Student: The target is a bacterial carboxypeptidase regulatory-like domain-containing protein.

Target sequence: MVFCSAAMAHKVNLFAYAEGGKIFTESYFPDGRPVEGGKVLVFDGHNTKLLEGKTDDKGLFSFSIPKVDDLNIVIEASMGHKNNYKLKKAEVEAGK

Starting minibinder: DLIDRLRDRFRRTFPGAPAGFRYLFERFLAYVRRRLERGEDSEEEAEIFRSQFEQMLEQAADQ

Here is the predicted structure of the unmutated complex.
Amino acid sequence: MVFCSAAMAHKVNLFAYAEGGKIFTESYFPDGRPVEGGKVLVFDGHNTKLLEGKTDDKGLFSFSIPKVDDLNIVIEASMGHKNNYKLKKAEVEAGK
Amino acid sequence: DLIDRLRDRFRRTFPGAPAGFRYLFERFLAYVRRRLERGEDSEEEAEIFRSQFEQMLEQAADQ
Repeated sequence: MVFCSAAMAHKVNLFAYAEGGKIFTESYFPDGRPVEGGKVLVFDGHNTKLLEGKTDDKGLFSFSIPKVDDLNIVIEASMGHKNNYKLKKAEVEAGK
Repeated sequence: DLIDRLRDRFRRTFPGAPAGFRYLFERFLAYVRRRLERGEDSEEEAEIFRSQFEQMLEQAADQ
């Protein structure tokens, strides 16, 4: 029986990096399972939404760099769990 | 070298890190390694890598 304990915290982990003109995101649950079909939202340094997408069956989502700015990348997984990863402007520019 | 230092710090800081986070950390190290192999090892880039590392530690602390 795991109903009570298992329902308390489903975290999601997110890493993102800029490389070759694109930004790559990877999202996983704490046990290592990929976040399949998770929603990814991307915001600029003024908190304006630039784009959104969904992770694939490996927890991956990538896109062309939309803007050289500080970017905040948000993952929303099932059960309301979410996280974010911030890319600094310098990181984005280095990845062009 | 920087990869070894980052890995050592991670292991000391989070010896019981969840599997998903350990996997992400190795993906981060692979990214850093690729950039270093391209000669991208300036002081500015080292600060970027350290900033990324600290952000990953913050995620781990939320577990």

Tutor: All structures and binding outcomes here are computed, and none has been measured.

Student: The binder's Phe21 rests against target Asn13. Does binding rise after Phe21Ile?

Tutor: Yes, it is predicted to rise sharply. Ile21 still meets Asn13, while binder Tyr23 and Arg27 gain contacts with target Gly32 and Phe15, respectively. The smaller side chain may let the binder's second helix settle more closely. This candidate becomes the parent sequence.

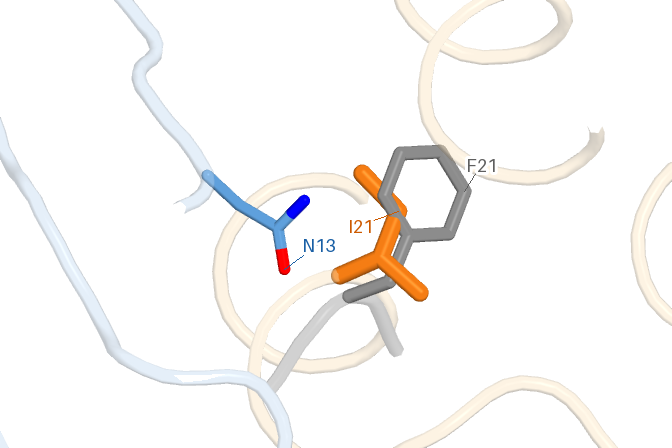
Phe21Ile beside target Asn13, with the old side chain gray, the new one orange and target residues blue. Here and below, any dashes link polar atoms that lie close in one sampled model; a bond that most other predictions lack is treated as absent in the text.

Student: Binder Gln55 lies against target Tyr85 and Lys86 and hydrogen-bonds to the Lys86 backbone. How would you rate Gln55Val?

Tutor: Very harmful, the predictions suggest. Valine keeps Tyr85 but loses Lys86, probably because it is short and has no amide to bond with the backbone. New contacts elsewhere do not compensate.

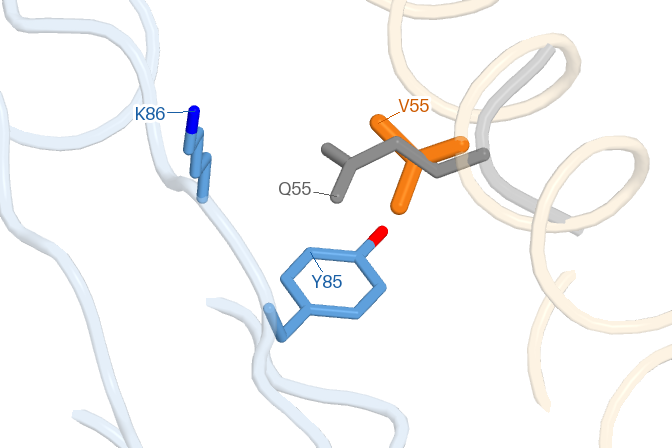
Gln55Val with target Tyr85 and Lys86.

Student: What do Ala19Gly, Leu24Met, Arg35Asn and Gln55Phe do to affinity? Binder Ala19 bonds backbone to backbone with target Pro30, and Leu24 nestles among target Asn13, Leu14, Phe15, Glu26 and Tyr28. Arg35 grazes target Ala94, and Gln55 holds target Tyr85 and Lys86.

Tutor: They greatly reduce predicted affinity, and no reliable bound arrangement emerges. Removing the Gln55 amide again may contribute, but the edits cannot be separated.

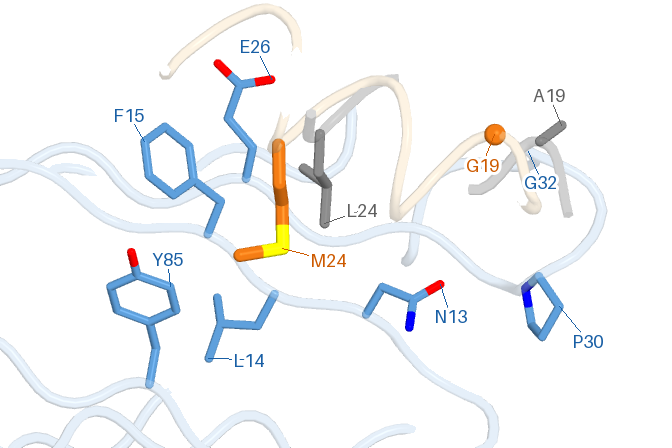
Leu24Met and Ala19Gly overlaid on the parent pose, near target Asn13, Phe15 and Pro30.

Student: Does binding rise with Gly20Val, Phe28Tyr, Tyr31Phe and Arg35Glu? Binder Gly20 makes a backbone hydrogen bond to target Pro30, while Phe28, Tyr31 and Arg35 touch target Phe15, Tyr17 and, faintly, Ala94.

Tutor: No, predicted binding falls steeply, and the binder's placement is uncertain. Glycine lets backbones approach closely, so valine might crowd the target's Pro30 loop, though any of these edits could matter.

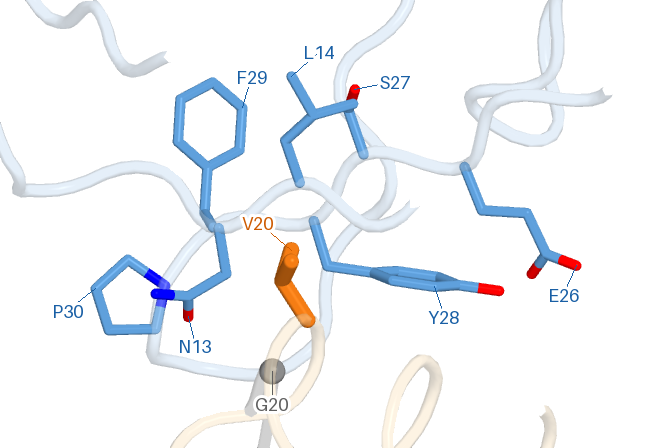
Gly20Val overlaid on the parent pose, near target Tyr28, Phe29 and Pro30.

Student: Rate Pro18Ser, Leu24Glu, Arg38Gln and Gln59Ile. Binder Pro18 touches target Pro30, Leu24 sits by target Phe15 and Glu26, and Arg38 forms a salt bridge with target Glu19. Gln59 hydrogen-bonds to target Asn13, Asn83 and the Leu14 backbone.

Tutor: Most likely very harmful, with no dependable pose predicted. The set puts a charge in a largely nonpolar site and removes groups that made a salt bridge and hydrogen bonds, all plausible costs.

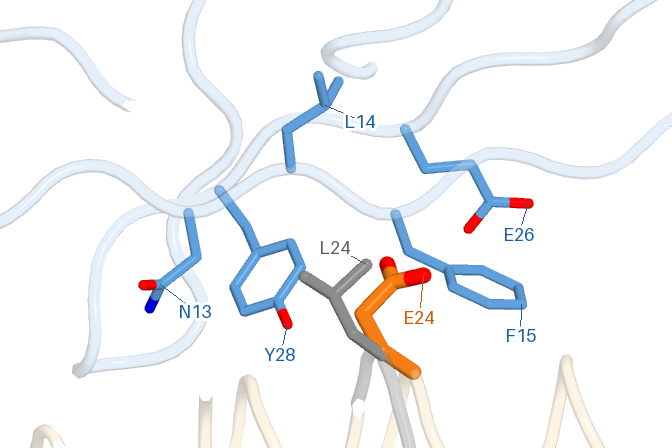
Leu24Glu among target Asn13, Leu14, Phe15, Glu26 and Tyr28.

Student: What does Ala19Leu alone do to affinity, given that binder Ala19 holds target Pro30 through its backbone?

Tutor: It leaves predicted affinity about the same. The backbone bond survives, and leucine also reaches target Asp31 and Gly32. That polar loop edge probably offers little hydrophobic surface to bury. The parent sequence keeps alanine.

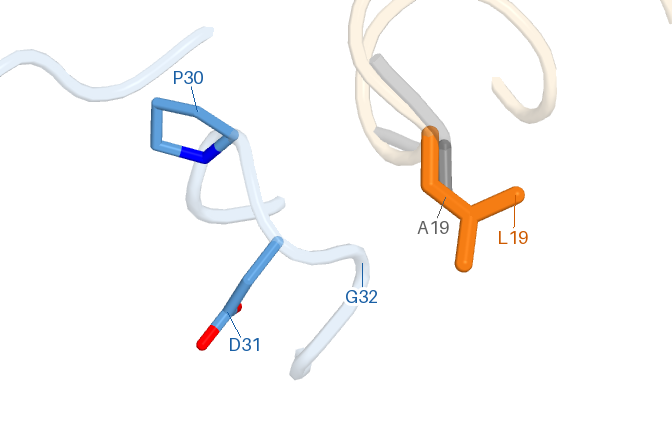
Ala19Leu beside target Pro30, Asp31 and Gly32.

Student: Does binding rise after Ala19Ile, Gly20Gln, Tyr23Ile and Gln55Leu? Binder Ala19 and Gly20 bond to target Pro30, Tyr23 leans on target Tyr28 and Gly32, and Gln55 on target Tyr85 and Lys86.

Tutor: No, it is expected to fall a long way, and no convincing complex forms in the model. Bulk replacing Gly20 and the missing Gln55 amide are both suspects.

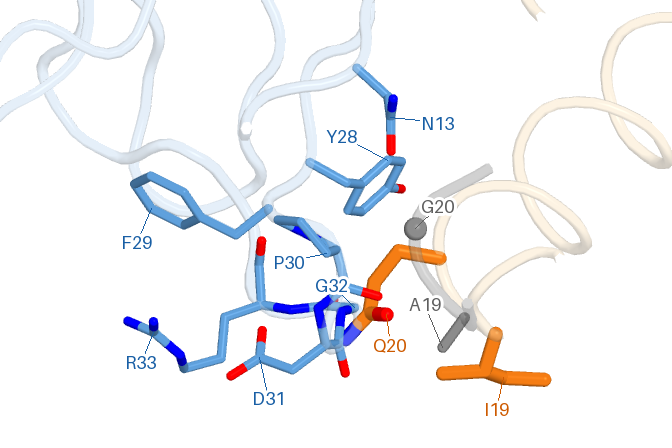
Gly20Gln and Ala19Ile overlaid on the parent pose, along target Tyr28 to Arg33.

Student: How do Tyr23Phe, Leu24Glu, Met56Phe and Gln63His rate? Binder Tyr23 and Leu24 share target Tyr28, Leu24 and Met56 share target Phe15, and Gln63 skims target His10, Lys11, Asn13 and Pro30.

Tutor: Strongly harmful, by prediction. Glu24 keeps Tyr28 but sits near the like charge of target Glu26. Phe23 has no lasting contact, Phe56 only brushes Tyr28, and His63 meets Pro30, which binder residues 18 to 20 release. Repulsion may help dislodge the helix, though it is not tested alone.

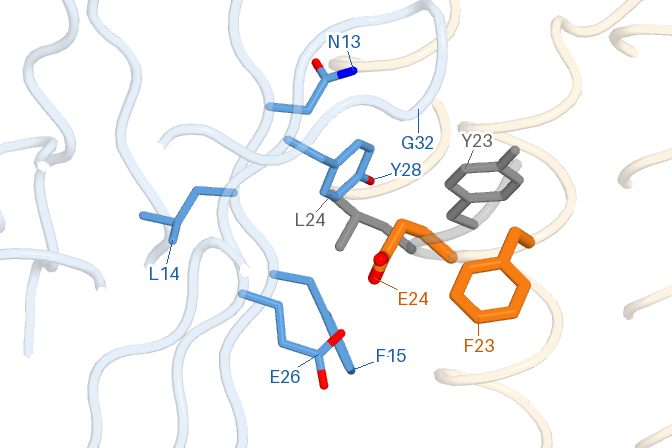
Leu24Glu and Tyr23Phe near target Phe15, Glu26, Tyr28 and Gly32.

Student: What do Leu2Ile, Gln52Asn, Met56Phe and Asp62Gln do to affinity? Binder Leu2 has no regular target contact, Gln52 hydrogen-bonds to target Glu91, Met56 touches target Phe15, and Asp62 grazes target His10.

Tutor: They raise predicted affinity. Asn52 hydrogen-bonds to target Tyr85 as well as Glu91, and Phe56 contacts both Phe15 and Tyr85. Gln62 rests on target Lys11 and bonds to Asn83, while Ile2 stays uninvolved. Binder Tyr31 also gains a bond to Glu91. Fuller aromatic packing and added hydrogen bonds may explain it, but credit goes to the set, which is carried forward as the parent sequence.

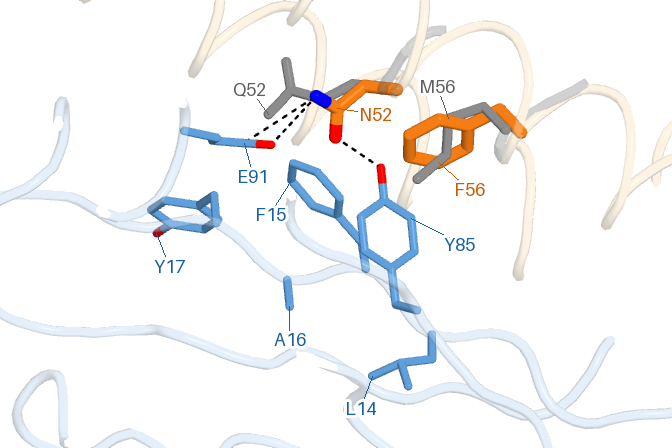
Gln52Asn and Met56Phe near target Phe15, Tyr85 and Glu91.

Student: Does binding rise with Ile21Gln, Arg35Tyr, Arg38Asp and Gln59Leu? Binder Ile21 and Gln59 both engage target Asn13, Arg35 skims target Glu91 and Ala94, and Arg38 pairs with target Glu19.

Tutor: No, the prediction drops heavily and gives no trustworthy pose. Aspartate could repel Glu19, and leucine cannot reproduce the side-chain hydrogen bonds of Gln59.

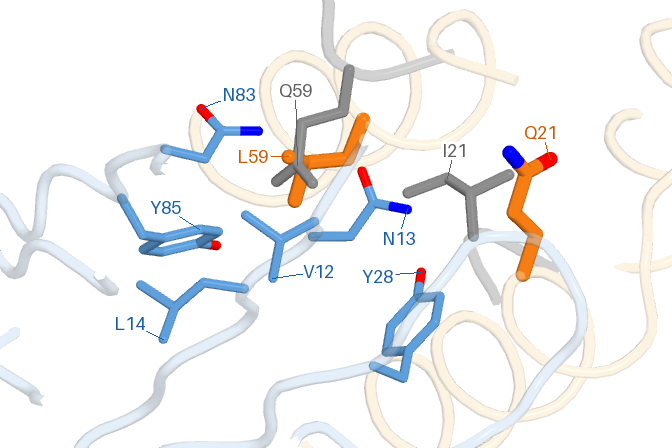
Gln59Leu and Ile21Gln near target Asn13, Leu14 and Asn83.

Student: Rate Leu24Phe, Ile48Asn, Asn52Arg and Gln62Trp. Binder Leu24 occupies its site by target Phe15, Ile48 touches target Glu91, Asn52 bonds to target Tyr85 and Glu91, and Gln62 to target Asn83.

Tutor: Very harmful in the model, which cannot place the binder with confidence. Arginine might suit Glu91 in charge, but it is much larger than asparagine, and the new rings add bulk too. Crowding is a possibility.

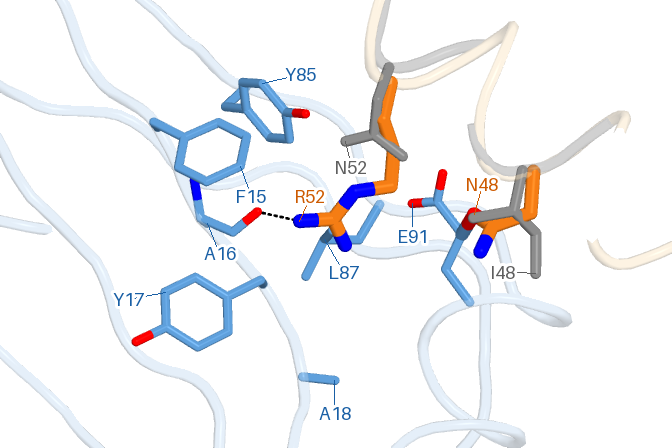
Asn52Arg and Ile48Asn near target Tyr17, Tyr85 and Glu91.

Student: What does Leu24His alone do to affinity? Binder Leu24 touches target Asn13, Leu14, Phe15, Glu26 and Tyr28.

Tutor: It reduces predicted affinity. Histidine hydrogen-bonds to Glu26 and keeps Tyr28, but loses Asn13, Leu14 and Phe15. Binder Ile21 also leaves Asn13, and Ala19 loses its bond to target Pro30. The new hydrogen bond apparently cannot repay the lost nonpolar fit.

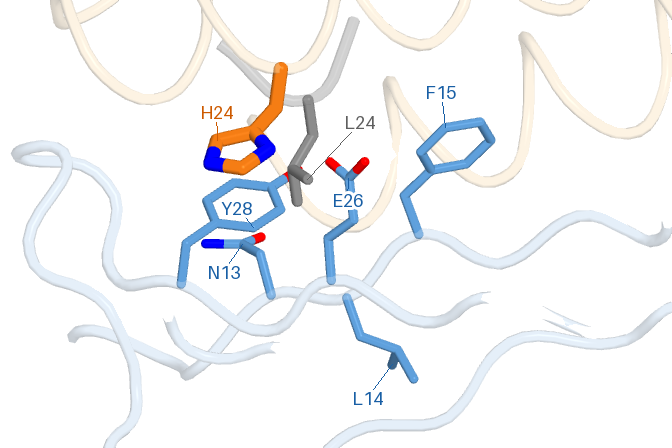
Leu24His among target Asn13, Leu14, Phe15, Glu26 and Tyr28.

Student: Does binding rise after Ala19Tyr, Glu44Phe, Ile48Val and Phe56Tyr? Binder Ala19 bonds to target Pro30, Glu44 and Ile48 touch target Ala90 and Glu91, and Phe56 spans target Phe15 and Tyr85.

Tutor: No, computed binding falls sharply. Tyr19 meets target Gly32 but loses the Pro30 bond, and Tyr56 keeps Tyr85 without Phe15. Phe44 hardly reaches Ala90, while Val48 retains Glu91. The losses at Pro30 and Phe15 may both count.

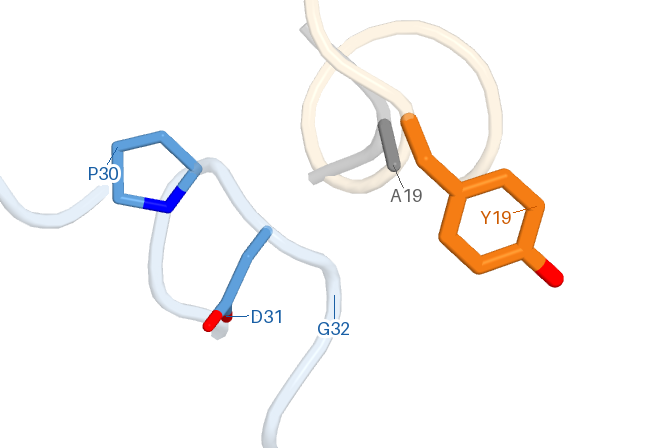
Ala19Tyr beside target Pro30, Asp31 and Gly32.

Student: How would you rate Ile21Leu, Leu24Tyr, Tyr31Asp and Gln62Met? Binder Ile21 and Leu24 share target Asn13. Tyr31 lies on target Phe15 and Tyr17 and bonds to Glu91, and Gln62 holds target Lys11 and Asn83.

Tutor: Most likely very harmful, as the predicted pose is unreliable. Tyrosine may not fit leucine's site, and aspartate would replace an aromatic contact with a negative charge near Glu91.

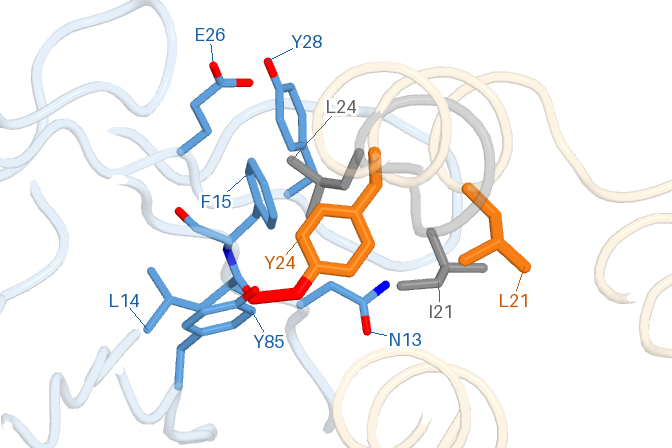
Leu24Tyr and Ile21Leu near target Asn13, Phe15 and Tyr28.

Student: What do Phe28Arg, Tyr31Gln, Glu44Asp and Gln62Glu do to affinity? Binder Phe28 and Tyr31 both touch target Phe15, Glu44 touches target Ala90, and Gln62 bonds to target Asn83.

Tutor: They are predicted to reduce it greatly. Arg28 still meets Phe15. Gln31 keeps target Tyr17 and bonds to the Ala18 backbone, but loses Phe15 and Glu91. Asp44 loses Ala90, and Glu62 trades Asn83 for a backbone bond with target Lys11. Thinner aromatic cover over Phe15 may be part of the cause.

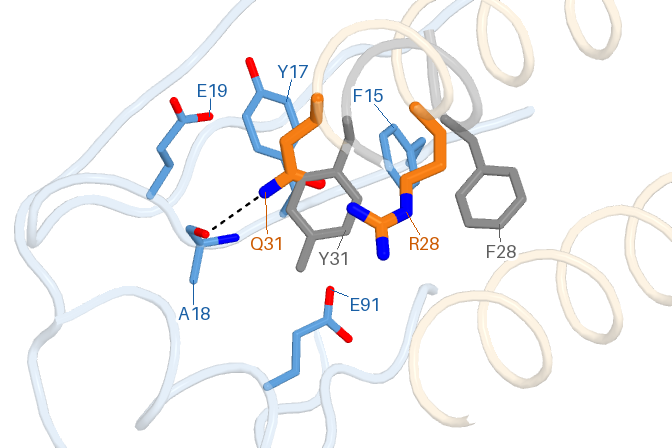
Tyr31Gln and Phe28Arg near target Phe15, Tyr17, Ala18 and Glu91.

Student: Does binding rise with Phe28Ser, Arg35Glu, Ile48Met and Phe56Asp? Binder Phe28 and Phe56 both contact target Phe15, Ile48 touches target Glu91, and Arg35 grazes it.

Tutor: No, a large fall is predicted, with no settled binding position. Small polar residues probably cover Phe15 poorly, and Glu35 could repel Glu91.

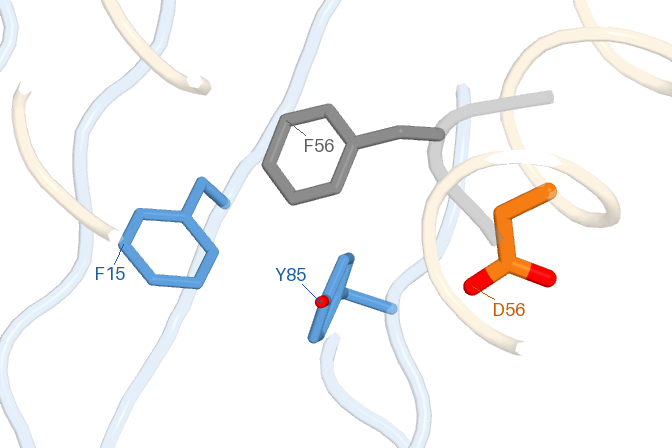
Phe56Asp overlaid on the parent pose, with target Phe15 and Tyr85.

Student: Which design is best overall?

Tutor: The one combining Phe21Ile with Leu2Ile, Gln52Asn, Met56Phe and Asp62Gln. It is predicted to bind far better than the start, with a confidently modelled interface.

Final sequence: DIIDRLRDRFRRTFPGAPAGIRYLFERFLAYVRRRLERGEDSEEEAEIFRSNFEQFLEQAAQQ

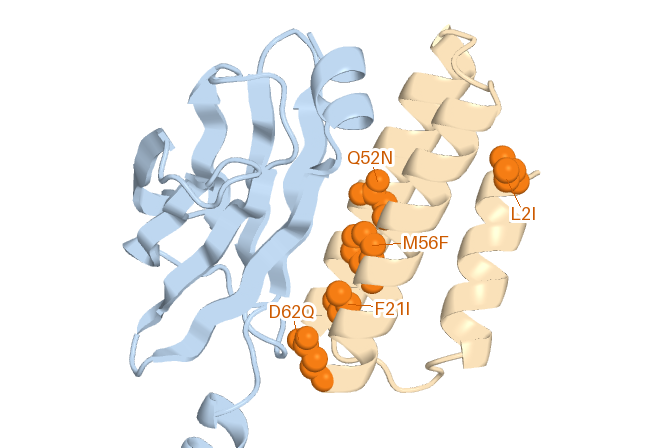
The final complex, with the target pale blue, the binder pale orange and side chains that differ from the start as orange spheres.

Student: What does this target want from a binder?

Tutor: The predictions favor nonpolar cover over the strand around target Phe15, supplied by binder Leu24, Phe28, Tyr31 and Phe56, with isoleucine rather than phenylalanine at 21. Around that, they favor amides: Gln55 for the target's Lys86 backbone, Asn52 for Tyr85 and Glu91, Gln59 for Asn13 and Leu14, and Gln62 for Asn83. Binder Arg27 pairs with target Glu26, and Arg34 and Arg38 with Glu19. The backbones of binder Ala19 and Gly20 hold target Pro30, and position 19 tolerates leucine.

They disfavor shortening binder Gln55 to valine and replacing Leu24 with histidine, and these warnings, like the preference for Ile21, rest on single edits. Grouped edits suggest, less firmly, avoiding bulk at binder position 20, the loss of rings around target Phe15, and acidic side chains facing target Glu19, Glu26 or Glu91.